Designing a minibinder against an AraC family transcriptional regulator

The target is an AraC family transcriptional regulator from Pseudorhodobacter, possibly one domain of it: MFTVDVKKLRSRTLVGLAHSGDYTLLSDTYTRLFETLDARDLTDKTRQMVAIFYDNPAQVPMANLRSFAGVTAPKTVPADAPLLGITLPTGRHAVLRFTGDYAGLPAAYAYLYTEWLAKSGETLSSHPSYEVYLNSPRDTPAAELVTEICQPLI

The starting minibinder: SEREELAEVLERIFELYREIKRSEDEGEDTEERKEELRRLIKRFFELFKSVSPQEPYPPAPGKYAIYFAIILKALGES

Structure prediction before any mutation:
Amino acid sequence: MFTVDVKKLRSRTLVGLAHSGDYTLLSDTYTRLFETLDARDLTDKTRQMVAIFYDNPAQVPMANLRSFAGVTAPKTVPADAPLLGITLPTGRHAVLRFTGDYAGLPAAYAYLYTEWLAKSGETLSSHPSYEVYLNSPRDTPAAELVTEICQPLI
Amino acid sequence: SEREELAEVLERIFELYREIKRSEDEGEDTEERKEELRRLIKRFFELFKSVSPQEPYPPAPGKYAIYFAIILKALGES
Repeated sequence: MFTVDVKKLRSRTLVGLAHSGDYTLLSDTYTRLFETLDARDLTDKTRQMVAIFYDNPAQVPMANLRSFAGVTAPKTVPADAPLLGITLPTGRHAVLRFTGDYAGLPAAYAYLYTEWLAKSGETLSSHPSYEVYLNSPRDTPAAELVTEICQPLI
Repeated sequence: SEREELAEVLERIFELYREIKRSEDEGEDTEERKEELRRLIKRFFELFKSVSPQEPYPPAPGKYAIYFAIILKALGES
């Protein structure tokens, strides 16, 4: 069963790396991100992984898809190259909190965009959707993984 | 590898969907290709389920699922 909450979210700062191409390869970019953060002794200052997806693969060729492999961090964490800093939008969001194996995310997306949205009366903003990973497969059983699908609204 | 197959299946899904839409605009029978598309989407989910636990970080193919859901709904409503 899926539950979607409409919440007013505060600004959040990310540090991360841009990812170009196939979204399924984002894990490789996260590997490079954490290697960079570790080398700079910044990993302990980061909290949640946040991935941002900018492009529609039905309209943008695979090689040109844009995404961002990020982590939440205080504004005081430096984002010197190759790191980039991004500020997530404030305001109203549709938030679907999904518990389970990442293989279940497609069903959650289907509910959010083809069932919930139609009944909600809400309008999507032009800001990209993003996923917040509240825990990690490195130390959490797959059935206990928690992911929030966040869609900015008007 | 399963990661390579995942990428190939993904490209084929969007290619086949576009072929189906063109064929429908021309009045051609598309039922066999729609069945192939459903099989490819099922295969994508199988591959994703197999690949995602092997990744040290989320592989994040979830955004593609939005478009698969739209496609499947359109095929089921024809």

All structures and binding outcomes here, however plausible, are computed predictions rather than measurements.

1. The first candidate carries A65E. Ala65, in the binder's third helix, rests against the target's Pro106 and Tyr109. The replacement makes for a worse predicted binder than the starting design, which remains the running best. The complex cannot be modelled reliably, so the glutamate's contacts are unknown. A likely explanation is that a longer, charged side chain fits poorly where a methyl group meets largely nonpolar rings.

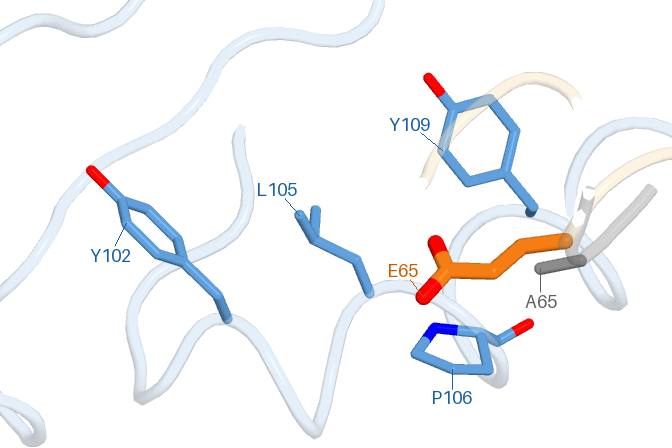
A65E, with the old side chain in gray, the new one in orange, and the target's Tyr102, Leu105, Pro106 and Tyr109 in blue. Dashes in these pictures mark polar contacts in a single prediction; the text follows the consensus of the predictions, so the two can differ.

2. This candidate combines L10V, A60V and Y64A. Leu10, in the binder's first helix, touches target Met62, and Ala60, in the loop before the third helix, touches target Leu26 and Phe53. Tyr64, in the third helix, hydrogen-bonds to the target's Asp22 and the backbone of Tyr23 while lying against Tyr23, Thr24, Pro57 and Leu65. With these replacements applied, predicted binding is reduced, and none is kept. No dependable structure emerges. Removing the well-connected tyrosine ring is a plausible cause, but its effect cannot be separated from the others.

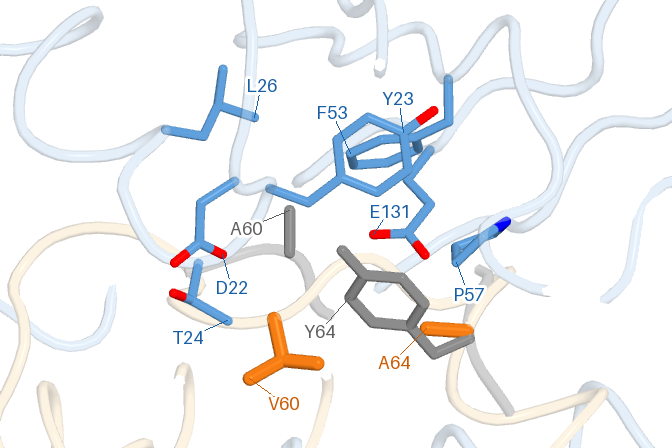
Y64A and A60V, with target residues including Asp22, Tyr23, Leu26, Phe53 and Pro57.

3. Here A7N accompanies K63V. Ala7, in the binder's first helix, only grazes target Asp22. Lys63, in the third helix, lies along the target's Tyr23 and Phe53 and hydrogen-bonds to its Ser129. The pair is predicted to be a wash, and the running best stays. The binder's placement is uncertain, so this is only a tentative sign that position 63 can do without a charge.

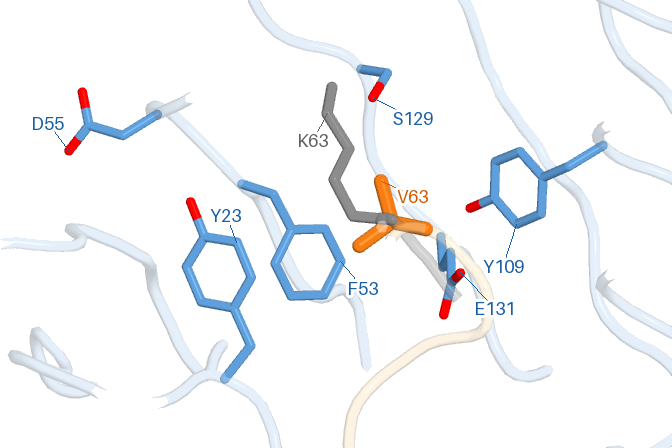
K63V, with target residues including Tyr23, Phe53, Tyr109 and Ser129.

4. The replacements are A7L, E55L and Y64F. Binder Ala7 sits at the fringe near target Asp22, loop residue Glu55 hydrogen-bonds to target Ser27, and Tyr64 makes polar and nonpolar contacts around target Tyr23. For binding to the target, the combination is computed to be harmful, and it is dropped. The new contacts cannot be assigned. Phenylalanine keeps the ring but lacks the hydroxyl, and a leucine side chain cannot hydrogen-bond, so lost polar interactions may contribute.

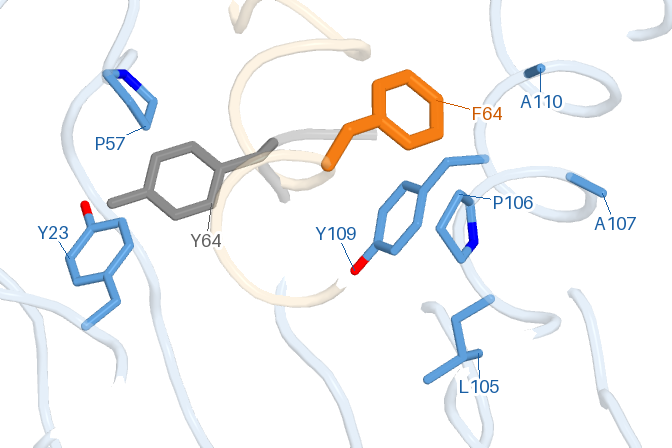
Y64F, with target residues including Tyr23, Pro57, Pro106 and Tyr109.

5. K63W puts tryptophan in place of the binder lysine that contacts the target's Tyr23, Phe53 and Ser129. The model says this weakens the interface, so the running best is unchanged. No trustworthy arrangement of the complex is found. Since valine appears tolerated in candidate 3, the bulk of the indole ring is a likelier problem than the loss of charge.

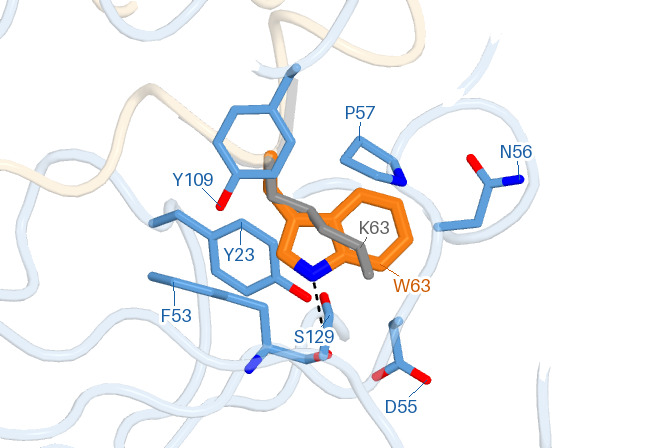
K63W, with target residues including Tyr23, Phe53, Tyr109 and Ser129.

6. P59D changes a proline in the binder's loop that leans on target Tyr102. Against the target, it makes for an essentially unchanged binder in the prediction, and it is not adopted. The aspartate touches target Thr24 instead, and its neighbours rearrange. Binder Pro56 and Pro58 gain backbone hydrogen bonds with target Arg138 and Ser27, respectively, and Pro58 meets target Pro137, while binder Tyr57 leaves target Met49. The loop seems to trade one set of contacts for another of similar worth.

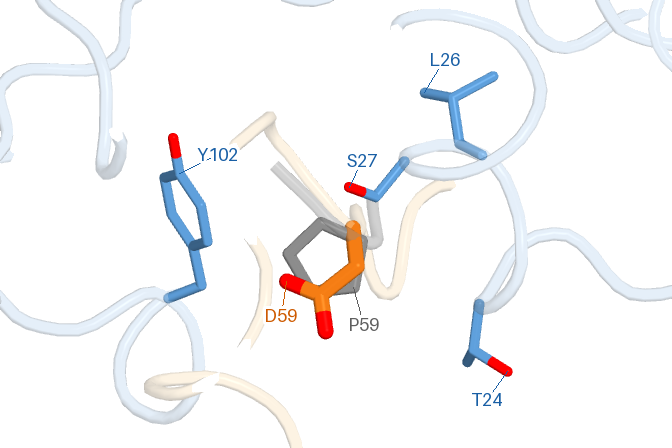
P59D, with the target's Thr24, Leu26, Ser27 and Tyr102.

7. Y64E alone replaces the binder tyrosine that reaches the target's Asp22, Tyr23, Thr24, Pro57 and Leu65. With it applied, binding is expected to be reduced, and the starting design stands. The variant has no reliable bound structure. Glutamate offers no broad ring surface and could be repelled by target Asp22. Every candidate that alters Tyr64 fares worse, which suggests a need for both ring and hydroxyl, although only this one isolates the position.

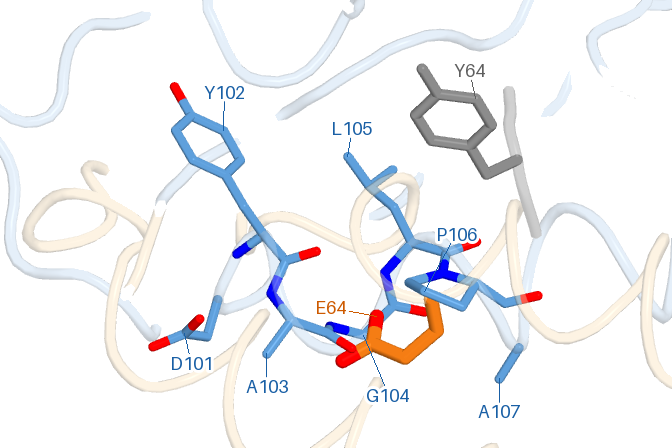
Y64E laid onto the earlier design's pose, with target residues Asp101 through Ala107.

8. This candidate carries E11Q, A60G and I66K. Glu11, in the binder's first helix, brushes target Met62, and loop residue Ala60 contacts target Leu26 and Phe53. Ile66, in the third helix, sits against target Tyr109 and Tyr113. The set is a predicted improvement and becomes the running best. Gln11 remains marginal, Gly60 only skims the target's Tyr23, Leu26 and Phe53, and Lys66 keeps the contact with the tyrosines. Binder Arg3 loses its salt bridge to target Asp28, and binder Leu10 parts from target Met62. These contacts do not explain the gain, and no single replacement can take the credit.

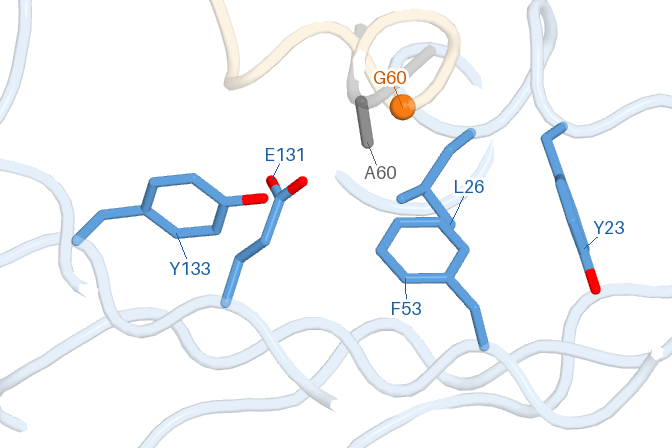
A60G, with the target's Tyr23, Leu26, Phe53, Glu131 and Tyr133.

9. A65R is made in the new running best, where binder Ala65 touches target Pro106. For binding, the replacement is predicted to be harmful, so alanine stays. Where the arginine would sit is unresolved. Long side chains of either charge have now fared worse here, which points to limited room or to the cost of burying a charge.

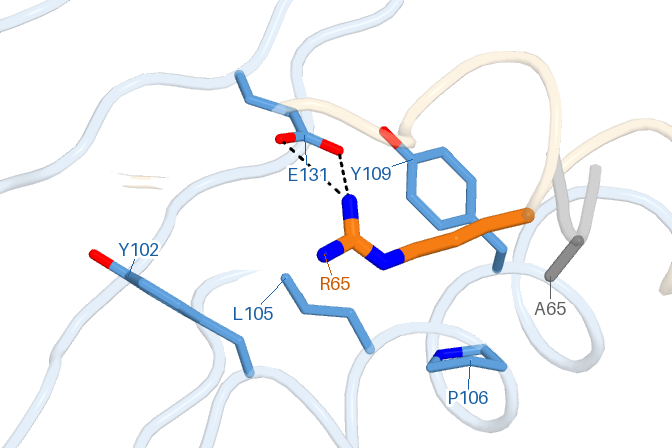
A65R, with target residues including Tyr102, Pro106, Tyr109 and Glu131.

10. Y57L comes together with K66F. Tyr57, in the binder's loop, nestles among the target's Ser27, Tyr30, Thr31 and Phe34, while binder Lys66 lies against target Tyr109 and Tyr113. The model says the pair weakens the interface, and neither is retained. Without a credible structure, this candidate alone cannot show which replacement is responsible.

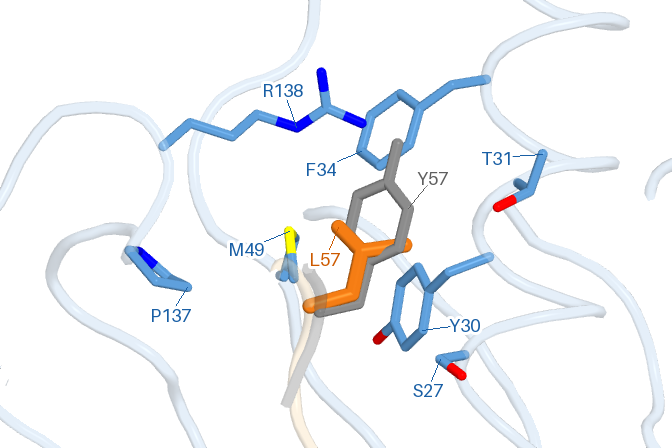
Y57L, with target residues including Ser27, Tyr30, Thr31 and Phe34.

11. Y57L now appears by itself, replacing the binder ring that spans the target helix from Ser27 to Phe34. It makes for a worse binder in the model, and the running best holds. The bound geometry is again uncertain, but the smaller, branched leucine probably cannot cover the surface that a flat aromatic ring does. This could account for candidate 10, leaving the effect of K66F unknown.

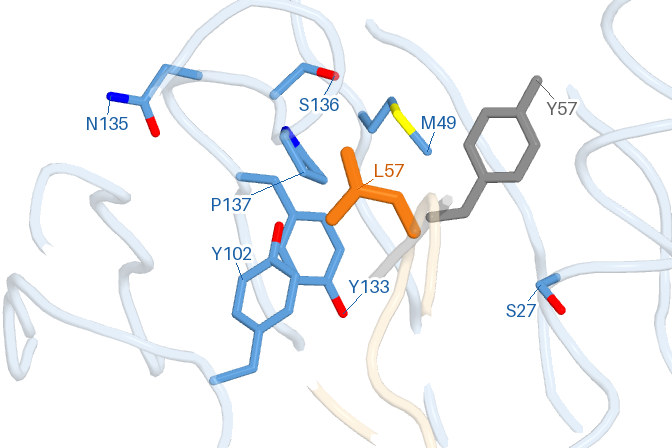
Y57L, with target residues including Ser27, Met49, Tyr102 and Tyr133.

12. K63I replaces a binder lysine that, in the running best, touches the target's Phe53 and Tyr109 and hydrogen-bonds to its Ser129. With K63I applied, predicted binding is enhanced, and this candidate becomes the running best. Ile63 fits among the target's Tyr23, Phe53 and Tyr109, while binder Lys66 takes over the bond to Ser129. Binder Leu10 and Tyr64 also gain contact with target Met62. This aromatic cluster seems to prefer a medium-sized hydrophobic side chain, with tryptophan too large and valine perhaps too small to help, though those were tried in a different background.

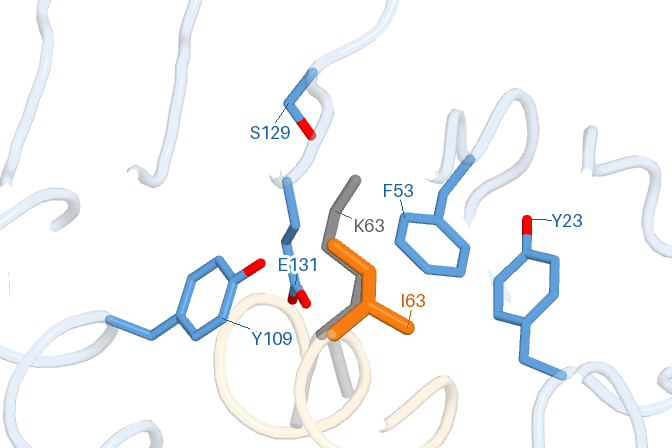
K63I, with the target's Tyr23, Phe53, Tyr109, Ser129 and Glu131.

13. K66E reverses the charge of the binder residue that lies along the target's Tyr109 and Tyr113 and bonds to its Ser129. This is predicted to be a large setback, and lysine is kept. Glu66 still touches the tyrosines but loses the hydrogen bond. Elsewhere, binder Tyr17, Arg18 and Pro59 lose contacts with target Ala58, Pro57 and Tyr102, respectively. Gains such as a salt bridge from binder Lys49 to target Asp101 apparently fail to compensate. The site likely favors lysine's reach and its positive, hydrogen-donating tip.

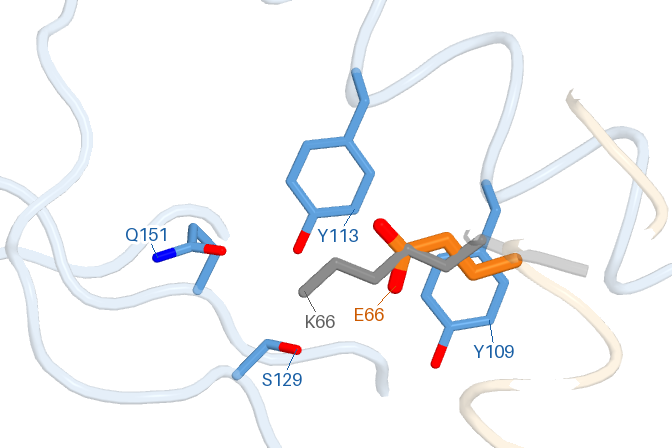
K66E, with the target's Tyr109, Tyr113, Ser129 and Gln151.

14. This candidate combines L6Q, E55D and K66L. Leu6, in the binder's first helix, contacts target Thr24, Glu55 now only brushes target Ser27, and Lys66 engages target Tyr109, Tyr113 and Ser129. For binding, the combination is computed to be very harmful, and it is discarded. Gln6 hardly reaches Thr24, while Asp55 settles against Ser27. Leu66 keeps Tyr113 but loses Tyr109 and Ser129. Binder Tyr64 also leaves target Leu65, and binder Tyr67 gains a hydrogen bond to the backbone of target Asp55. Given candidate 13, losing the lysine is a reasonable suspect, but the other replacements may share the blame.

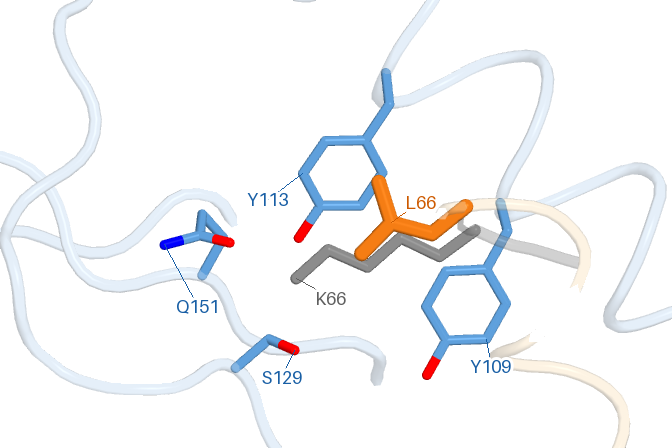
K66L, with the target's Tyr109, Tyr113, Ser129 and Gln151.

15. L10I is paired with F48H. Binder Leu10 touches target Met62, and Phe48, in the binder's second helix, rests on target Tyr102 and Ala103. The model says the pair strengthens the interface, and both enter the running best. Ile10 stays on Met62, while His48 contacts target Ala103 and Pro106 and hydrogen-bonds to the Ala103 backbone. Binder Phe44 also reaches Pro106, binder Pro59 moves from target Tyr102 to Leu26 and Phe53, and binder Ala65 loses touch with target Tyr109. Histidine may help by adding a hydrogen bond while keeping a flat ring, but neither replacement is tested alone.

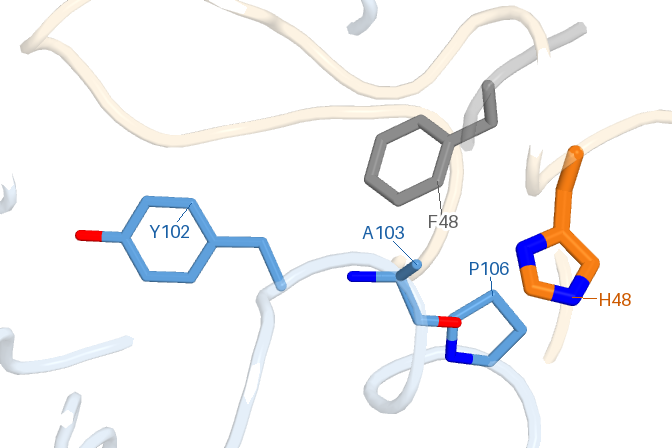
F48H, with the target's Tyr102, Ala103 and Pro106.

16. R18H changes an arginine in the binder's first helix that hydrogen-bonds to the target backbone at Pro57 and Ala58. It makes for a binder of about the same predicted strength, so the running best keeps arginine. His18 retains the bond to Ala58 but not to Pro57, which suggests that a shorter hydrogen-bonding side chain is enough here.

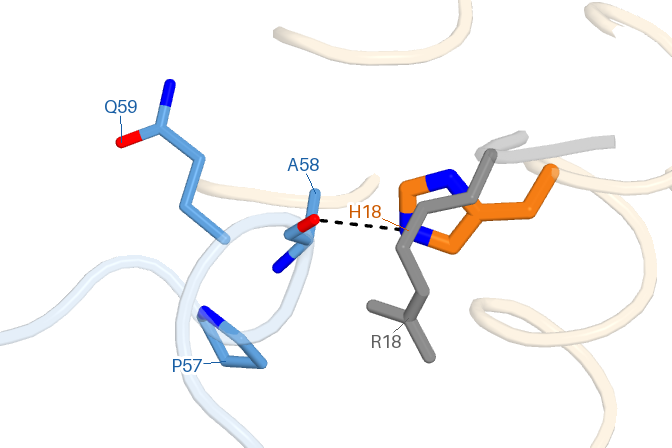
R18H, with the target's Pro57, Ala58 and Gln59.

The best design overall is candidate 15, which carries L10I, E11Q, F48H, A60G, K63I and I66K. It is predicted to bind far better than the starting design, and its interface is modelled with confidence.

Its sequence: SEREELAEVIQRIFELYREIKRSEDEGEDTEERKEELRRLIKRFFELHKSVSPQEPYPPGPGIYAKYFAIILKALGES

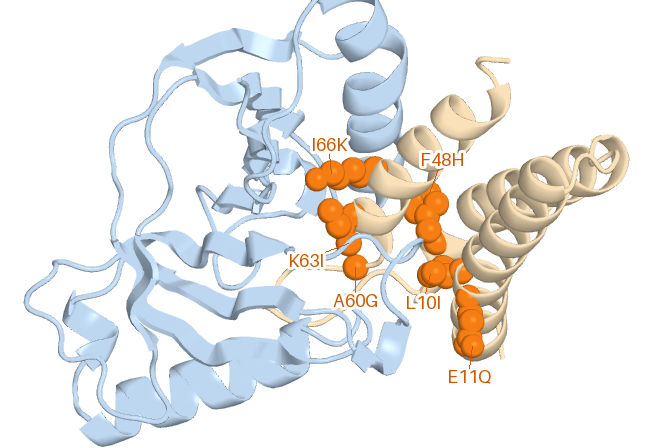
The final complex, with the target in pale blue, the binder in pale orange, and side chains that differ from the start as orange spheres.

Against this target, the predictions favor an interface centered on the binder's third helix and the loop before it. In the helix, they favor a medium-sized hydrophobic residue at position 63, with isoleucine fitting the target's Tyr23, Phe53 and Tyr109. Binder position 64 does best as tyrosine, which combines broad contact with hydrogen bonds to target Asp22 and Tyr23, and position 65 as a small alanine against target Pro106. At binder position 66 they favor lysine, which in the final design runs along the target's Tyr109 and Tyr113 and hydrogen-bonds to its Ser129 and Gln151.

In the binder's loop, the preference is for tyrosine at 57, against the target helix bearing Tyr30 and Phe34. Binder Ile10, Gln11, His48 and Gly60 belong to favored combinations, though their individual worth is unknown, while positions 18 and 59 each tolerate the replacement tried. The predictions argue against long charged side chains at binder position 65, tryptophan at 63, replacing the tyrosines at 57 or 64 and, most strongly, exchanging Lys66 for an acidic residue.